# Side-chain swaps in a minibinder against FlgB

The target was FlgB, a protein of the rod in the basal body of the bacterial flagellum. Its binding site was a mostly helical surface, where leucine, alanine and valine side chains lay among polar ones, with an adjoining loop that carried a glutamate.

Target sequence: MIDALFSQPNYLAAKKLLDVTAIRQEAIASNLANLETPNYKRLDVAPAFENQLRQALASGSPAAISSLQPALTQDSSAVASRRDGNTVNLESELMHLNQNVMEHNLETQLVTGSLLKLRMAITGRPV

Starting binder, 65 residues long: GEKERKIRKLTHVKNILEGMIDASEEAAAENRGNGILHAMLLSTISQWKDVLAVVMAKIQAIKDS

Here is the predicted structure of the unmutated complex.
Amino acid sequence: MIDALFSQPNYLAAKKLLDVTAIRQEAIASNLANLETPNYKRLDVAPAFENQLRQALASGSPAAISSLQPALTQDSSAVASRRDGNTVNLESELMHLNQNVMEHNLETQLVTGSLLKLRMAITGRPV
Amino acid sequence: GEKERKIRKLTHVKNILEGMIDASEEAAAENRGNGILHAMLLSTISQWKDVLAVVMAKIQAIKDS
């Protein structure tokens, strides 16, 4: 019973998306730190990851979800914001940071909510 | 020079992040009675401080080069 709860596709997806926010924060920090680095190309989570997660959810396989690994890549959609080829735009990057923090907080609430439901099932006490 | 210009621009980023952190710390103090909101503000502050640390490390690395 307990293992089945934590193997639910929605719970596993929320945990994987939380991992994405952690990796994206690393990319955003690097992008901001390299705002003035000639020819620097902004990093982001590979755009294929979202489709890969959707496909794994559709398969219904917990193993397929668990095996996905988000990765950083250069953002090919970003255009140079500077003559030196750097693709980091400060205002856009700060927006990405704020969006990532909000996503992190949302995914944390989804994961935490699942843990509270499990605690209630084990102890019979509401939290 | 180029080194000073990079430091000035990154210091601008540092100041923006510090302002965002300061504003959120004020909001957290104003909302200590709302447990969920207060926890989310603390998490937000922690995440922004981690990013700030990376920016500050870059500034120091340029000064040391």
């Amino acid at each position: 019973m307990i293992d089945a709860l934590f193997s639910q596709p929605n719970y596993l997806a929320a945990k994987k998306l939380l991992d994405v926010t952690a990796i994206r924060q690393e990319a955003i920090a690097s992008n901001l730190a390299n705002l003035e680095t000639p020819n620097y190309k902004r990093l982001d989570v590979a755009p294929a990851f979202e489709n890969q997660l959707r496909q794994a959810l559709a398969s219904g396989s917990p193993a397929a979800i668990s095996s996905l690994q988000p990765a950083l890549t250069q953002d090919s959609s970003a255009v140079a914001s500077r003559r030196d080829g750097n693709t980091v735009n400060l205002e856009s990057e700060l927006m990405h940071l704020n969006q990532n923090v909000m996503e992190h907080n949302l995914e944390t609430q989804l994961v935490t909510g699942s843990l509270l439901k499990l605690r209630m099932a084990i102890t019979g006490r509401p939290v | 020079g180029e080194k000073e210009r990079k430091i000035r621009k990154l210091t601008h980023v540092k100041n923006i992040l510090e302002g965002m952190i300061d504003a959120s710390e004020e909001a957290a103090a104003e909302n200590r009675g709302n447990g969920i909101l207060h926890a989310m503000l603390l998490s937000t502050i922690s995440q922004w401080k981690d990013v700030l640390a990376v920016v500050m490390a870059k500034i120091q690395a340029i000064k040391d080069s």

The structures and outcomes described here all came from computer models, and none was checked by experiment.

The binder used two helices. On helix 1, R5, K6 and K9 gathered around the target's loop residue E36, while L10, V13 and I16 lay against the target's L32, A33, L90 and L94. Helix 2 ran from the target's N105 and V101, past L97 and Q25, to A29 and A33. Each design was made from the best one so far, the incumbent, and compared with it.

## The helix 2 glutamine and the helix 1 lysine by the target loop

The first design carried Q47N on helix 2, where the glutamine reached the target's Q25, V101 and H104. The modelled interaction got weaker. Asparagine touched only Q25. It offered the same amide on a side chain one methylene shorter, so the likely cost was the reach needed to meet V101 and H104.

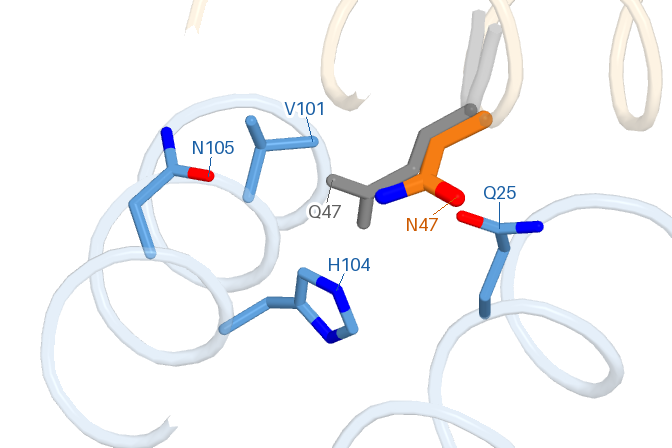
Q47N with the target's Q25, V101, H104 and N105, showing the old side chain in gray, the new one in orange and target residues in blue. Each close-up shows one of several predicted models, with close polar atoms joined by dashes; only those that persist from model to model count as bonds in the text.

On helix 1, K9N replaced a lysine that lay along the target's L35 and E36. This swap was predicted to weaken binding greatly, and the binder could no longer be placed reliably on the target. That left no new contacts to interpret, and the old ones did not by themselves explain so large a loss.

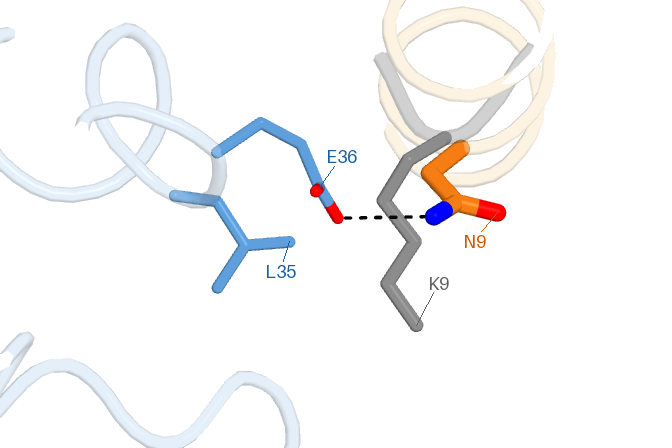
K9N beside the target's L35 and E36.

## The binding faces of both helices

L10S+S43D+T44I altered both helices. The binder's L10 had rested on the target's A33, S43 and T44 had each hydrogen-bonded to the target's N105, and T44 had also touched V101. The modelled interaction became far weaker, with no dependable binding geometry. Serine offered less nonpolar surface, aspartate introduced a charge, and the isoleucine side chain could not hydrogen-bond. Any of these could have contributed.

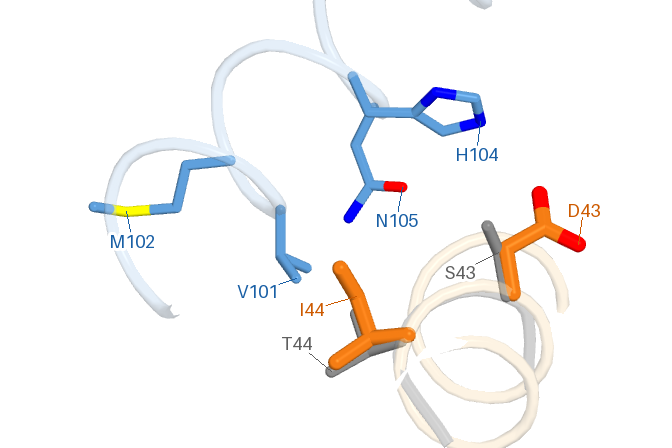
T44I and S43D laid onto the incumbent's pose, near the target's V101, M102, H104 and N105.

Next came V13W+L17Y+S43L. The valine had sat against the target's L32 and L90, the leucine had only grazed L97, and the serine had its hydrogen bond to N105. Together the swaps were predicted to impair binding severely, and the binder's position became uncertain. Large aromatic rings may have crowded the helix 1 face, though their effect could not be separated from the loss of the serine hydroxyl.

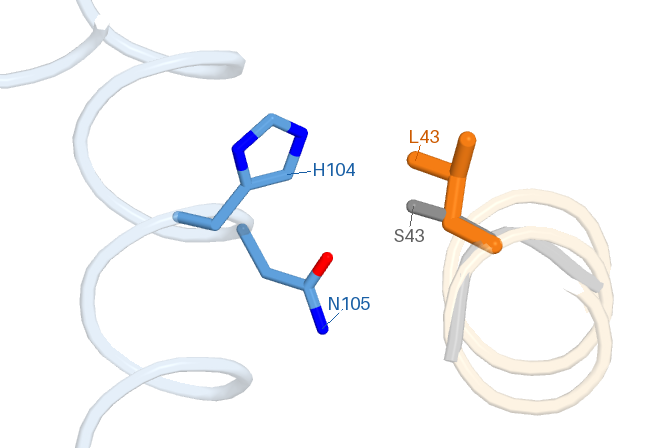
S43L superimposed on the incumbent's pose, with the target's H104 and N105.

V13R changed only the valine that met the target's L32 and L90. The modelled interaction weakened sharply, and no trustworthy arrangement of the complex emerged. A small hydrocarbon side chain probably suited those leucines, whereas arginine would have needed more room and a way to keep its charge solvated.

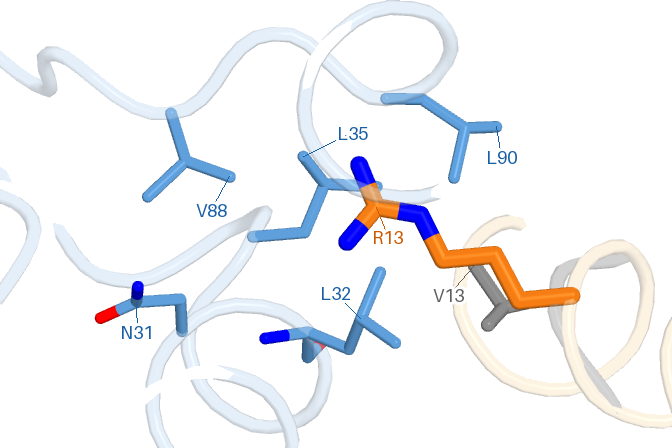
V13R placed on the incumbent's pose among the target's N31, L32, L35, V88 and L90.

In K6H+K9N+S43Y, both lysines had touched the target's E36, K9 had also touched L35, and the serine had bonded to N105. The combination was predicted to weaken binding by a wide margin and gave no reliable placement. K9N alone had already done comparable damage, so the result said little about the histidine or the tyrosine.

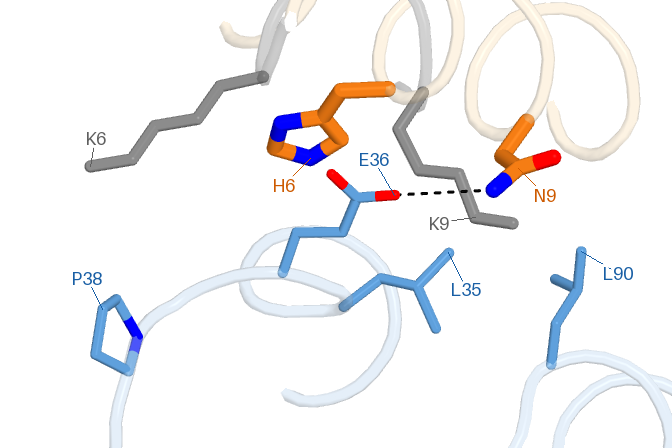
K9N and K6H with the target's L35, E36, P38 and L90.

Toward the end of helix 2, K58Q replaced a lysine that leaned on the target's A33. Here the modelled interaction got much weaker, leaving the binding geometry unresolved. The lysine's length or charge may have mattered, but a simple contact with alanine did not account for an effect of that size.

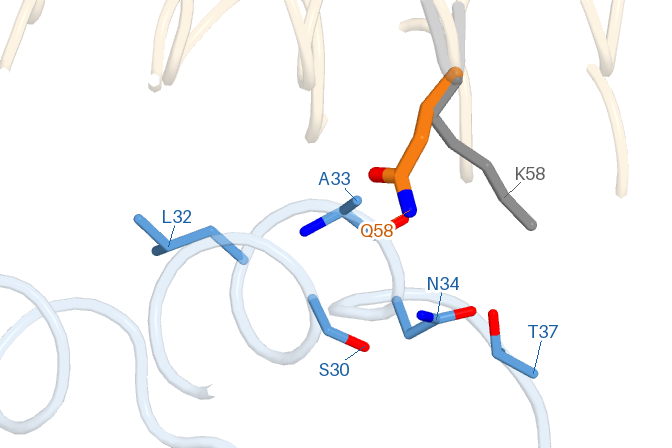
K58Q overlaid on the incumbent's pose, with the target's S30, L32, A33, N34 and T37.

W48R, in the middle of the same helix, exchanged a tryptophan that lay on the target's L97. It was predicted to impair binding heavily, and the binder had no well-defined place on the target. The broad indole ring presumably covered the leucine in a way that a flexible, charged side chain could not. The starting design remained the incumbent.

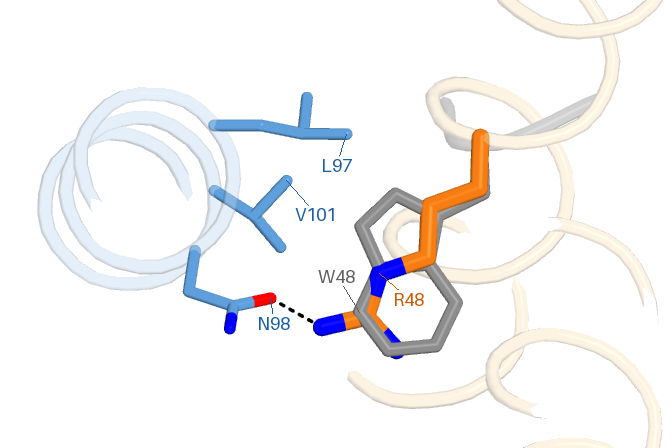
W48R near the target's L97, N98 and V101.

## The binder's connecting loop and the contacts around the target's E36

N34D fell in the loop between the binder's helices, where the asparagine had no lasting contact with FlgB. The swap was predicted to improve binding, and this design became the incumbent. Aspartate made no stable contact either, so the interface did not explain the gain. An effect on the loop's conformation or on the binder's overall charge was possible.

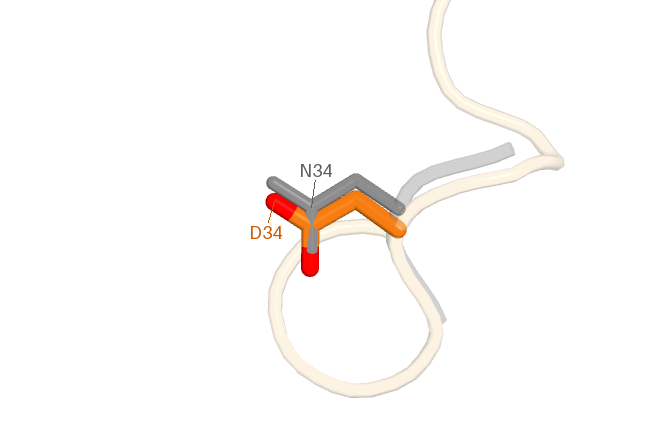
N34D in the binder, with no target residue close enough to draw.

With N34D in place, K6H changed a helix 1 lysine that rested against the target's E36. The modelled interaction stayed about the same, and the swap was not kept. Histidine also lay against E36, which suggested that this contact did not specifically require lysine.

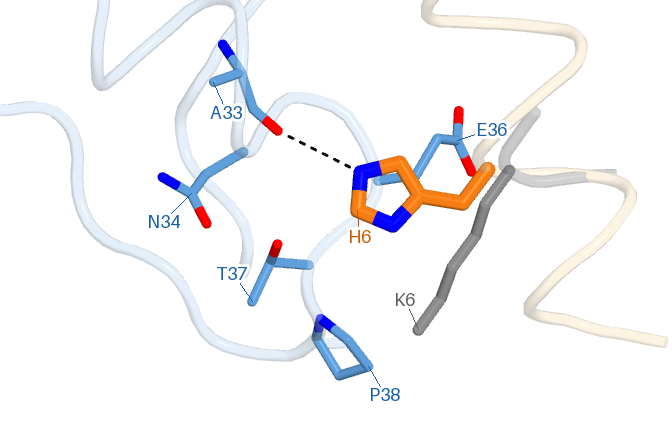
K6H alongside the target's A33, N34, E36, T37 and P38.

K9R+E25K+M56K combined a swap at the lysine lying on the target's L35 and E36 with one on each helix at positions that had no regular target contact. The modelled interaction got stronger, and all three swaps were carried forward. Arginine still lay on L35 and E36 and now formed a salt bridge with E36, a natural pairing of guanidinium and carboxylate. The new lysines remained out of steady contact but made the binder more positive, so the gain could not be assigned to the salt bridge alone.

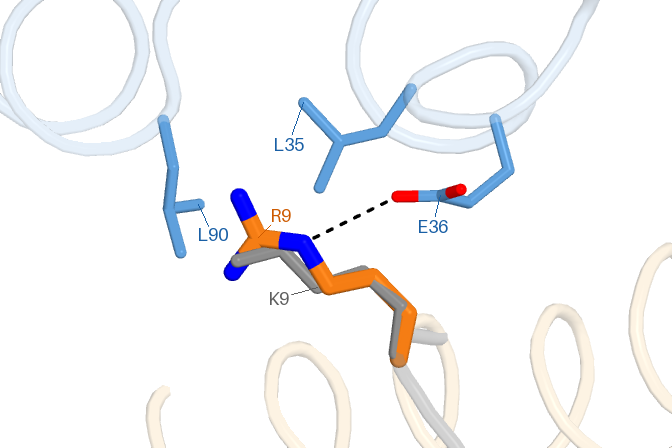
K9R with the target's L35, E36 and L90.

## The middle of helix 2 and the start of helix 1

Q47N was then made in this new incumbent, where the glutamine touched the target's V101 and H104. It was predicted to weaken binding greatly, a larger loss than in the starting design. Asparagine settled against the target's Q25 and gained a backbone hydrogen bond there, but again missed V101 and H104. Both results pointed to the value of reaching those residues, for which the added hydrogen bond was apparently no substitute.

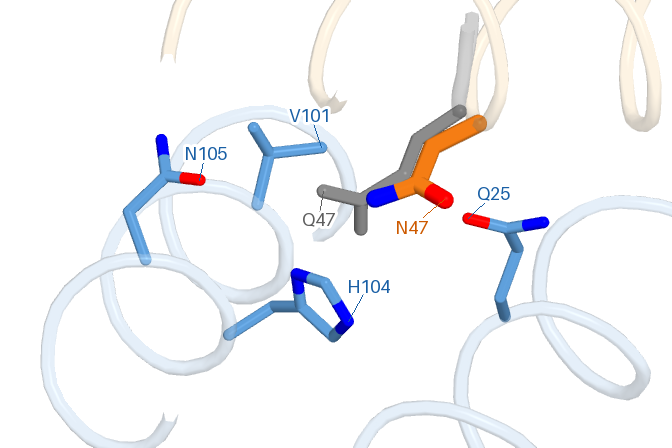
Q47N shown with the target's Q25, V101, H104 and N105.

R9W put tryptophan in place of the arginine that lay along the target's L35 and formed the salt bridge with E36. The modelled interaction became much weaker, and the complex had no convincing geometry. The swap removed a charge and added a bulky, rigid ring that may have fitted poorly against the target's loop. This design alone could not distinguish the two effects.

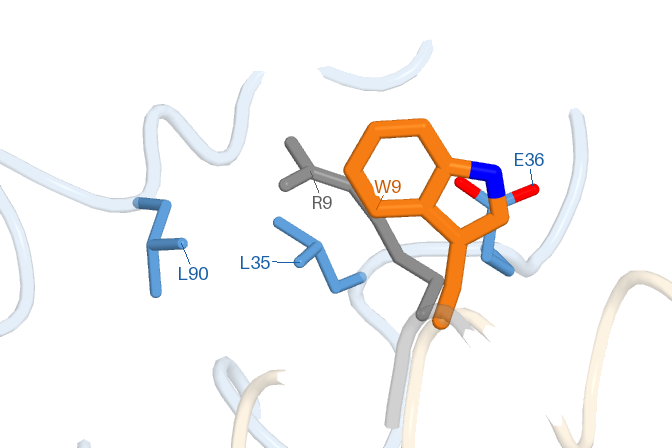
R9W next to the target's L35, E36 and L90.

K6V+R9K+H12W stayed in the same stretch of helix 1. K6 had touched the target's E36, R9 had engaged L35 and E36, and H12 had just brushed L90. The set was predicted to impair binding severely, with no reliable placement of the binder. Lysine at position 9 had been compatible with a defined complex earlier, so suspicion fell more on the branched valine or the large tryptophan, although neither was tested alone.

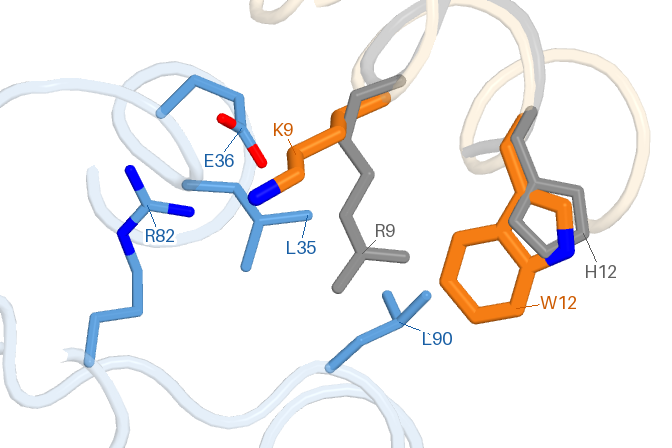
R9K and H12W set onto the incumbent's pose, with the target's L35, E36, R82 and L90.

## The C-terminal parts of the two helices

A27E sat near the end of helix 1, where the alanine had no persistent contact with the target. This swap was predicted to strengthen binding and joined the incumbent. The glutamate likewise found no steady partner on FlgB, leaving the gain unexplained by contacts. It may have acted through the binder's own stability or charge distribution.

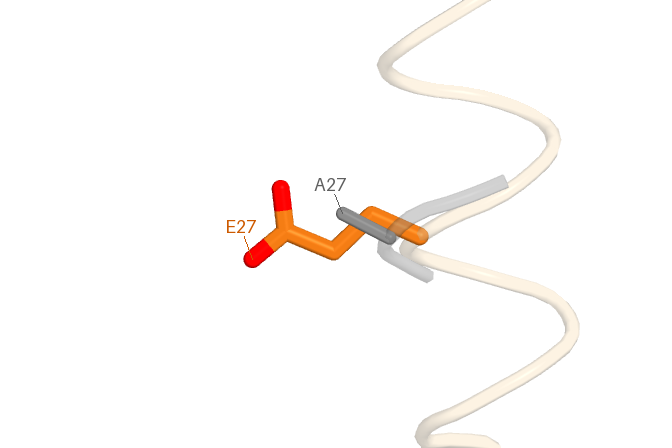
A27E in the binder, with no target residue near enough to be shown.

K58L replaced the helix 2 lysine, which in this incumbent both rested on the target's A33 and hydrogen-bonded to the target's N34. The modelled interaction got far weaker, and the binder's placement became unreliable. Leucine could supply hydrocarbon for the alanine but no side-chain hydrogen bond. Since polar glutamine had also fared badly here, lysine's combination of a long chain and a charged tip seemed to be what suited the site.

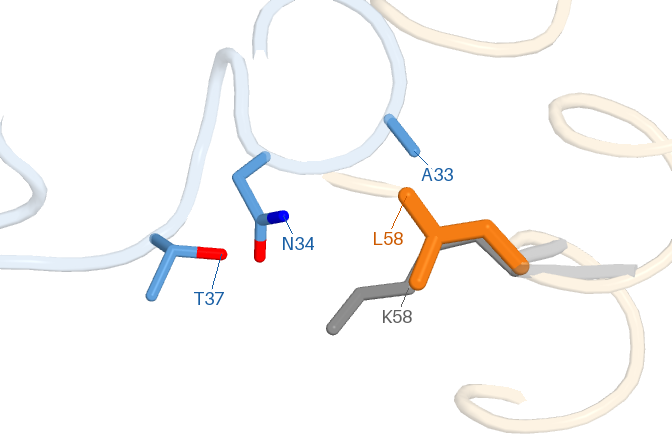
K58L mapped onto the incumbent's pose beside the target's A33, N34 and T37.

Q47N+V51S+K58I ran along the face of helix 2. The glutamine had touched the target's Q25, V101 and H104, the valine Q25 and A29, and the lysine A33 and N34. These swaps were predicted to weaken binding drastically, and no dependable complex was obtained. Q47N and other replacements of K58 had already been costly on their own, so the effect of putting serine against the target's nonpolar A29 remained unknown.

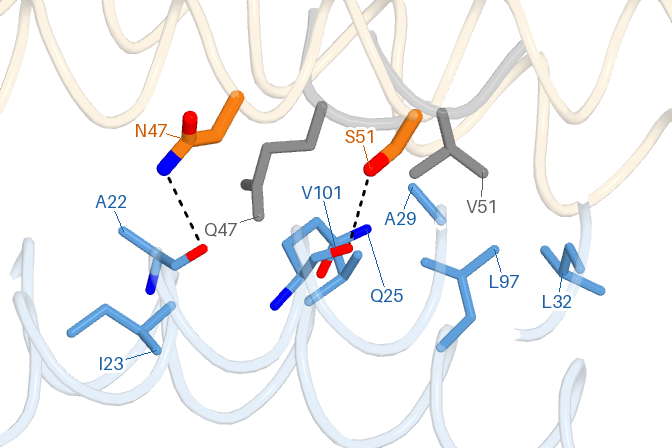
V51S and Q47N with the target's A22, I23, Q25, A29, L32, L97 and V101.

W48F+D50Y+K58Y changed the tryptophan on the target's L97, an aspartate that only skimmed Q25, and the lysine at the target's A33 and N34. The modelled interaction got weaker, and the incumbent stood. The binder's F48 touched L97 and V101, and Y50 spread over the target's Q25, E26 and A29. Y58 kept the contact with A33 but not the hydrogen bond, and the binder's V51 lost touch with Q25. The added aromatic packing apparently did not make up for what was given away, though no single swap could be blamed.

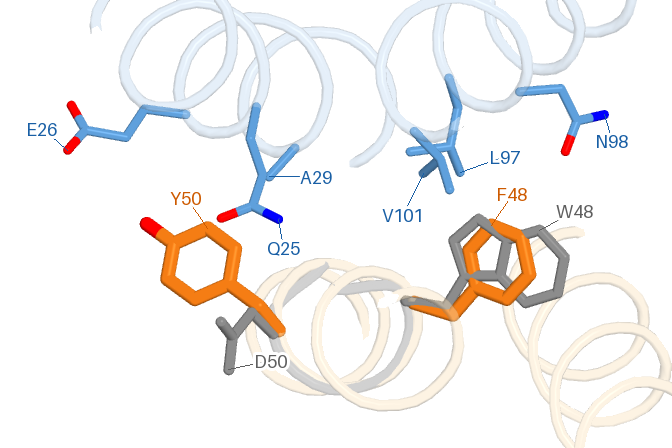
W48F and D50Y with the target's Q25, E26, A29, L97, N98 and V101.

## Helix 1 against the target loop

R9G removed the whole side chain that lay on the target's L35 and E36 and supplied the salt bridge. Predicted binding was essentially unchanged, and the incumbent kept its arginine. Glycine made only a glancing contact with E36, so the salt bridge appeared dispensable in this background. Loss of charge or length therefore could not be a general explanation for the asparagine and tryptophan results, and neither could poor helix formation, since glycine is itself a poor helix former. Those side chains may have been awkward in their own ways, or the earlier backgrounds may have been less tolerant.

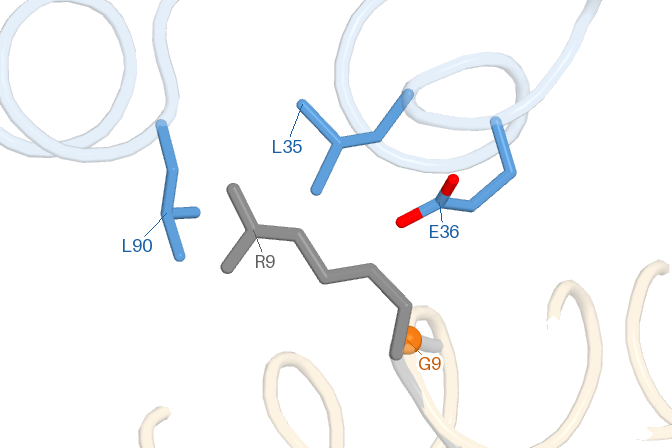
R9G opposite the target's L35, E36 and L90.

## The whole interface

The best design overall carried K9R+E25K+A27E+N34D+M56K. Its modelled interaction was far stronger than that of the starting design, and its interface was predicted with confidence.

Final sequence: GEKERKIRRLTHVKNILEGMIDASKEEAAENRGDGILHAMLLSTISQWKDVLAVVKAKIQAIKDS

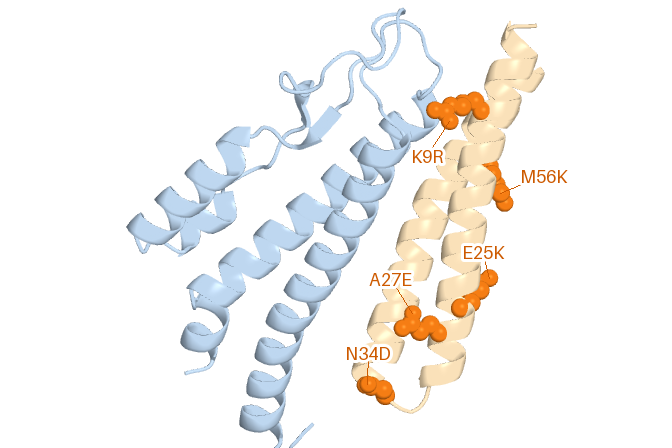
The final complex, with the target in pale blue, the binder in pale orange and the side chains that differ from the start as orange spheres.

On helix 1, the predictions favored a nonpolar face, with L10 on the target's A33, a compact V13 against L32 and L90, and I16 on L94. Only V13 of these was swapped alone. Beside the target's E36, position 6 accepted lysine or histidine, and position 9 did about equally well with arginine or glycine, although asparagine and tryptophan were strongly disfavored there.

On helix 2, they favored a glutamine at 47 long enough to reach the target's V101 and H104, a tryptophan at 48 over L97, and a lysine at 58 against the target's A33 and N34. The binder's M40 and hydrogen-bonding T44 met the target's N105, and V51 and V54 covered A29, though none of these four was tested individually.

The things to avoid, on these predictions, were arginine against the target's leucines at binder positions 13 and 48, a shorter side chain at 47, and the loss of lysine at 58. Extra aromatic contact was no guarantee of improvement. Four of the five retained swaps placed charged residues outside the steady interface, so the models favored keeping the existing packing intact while adjusting the binder around it.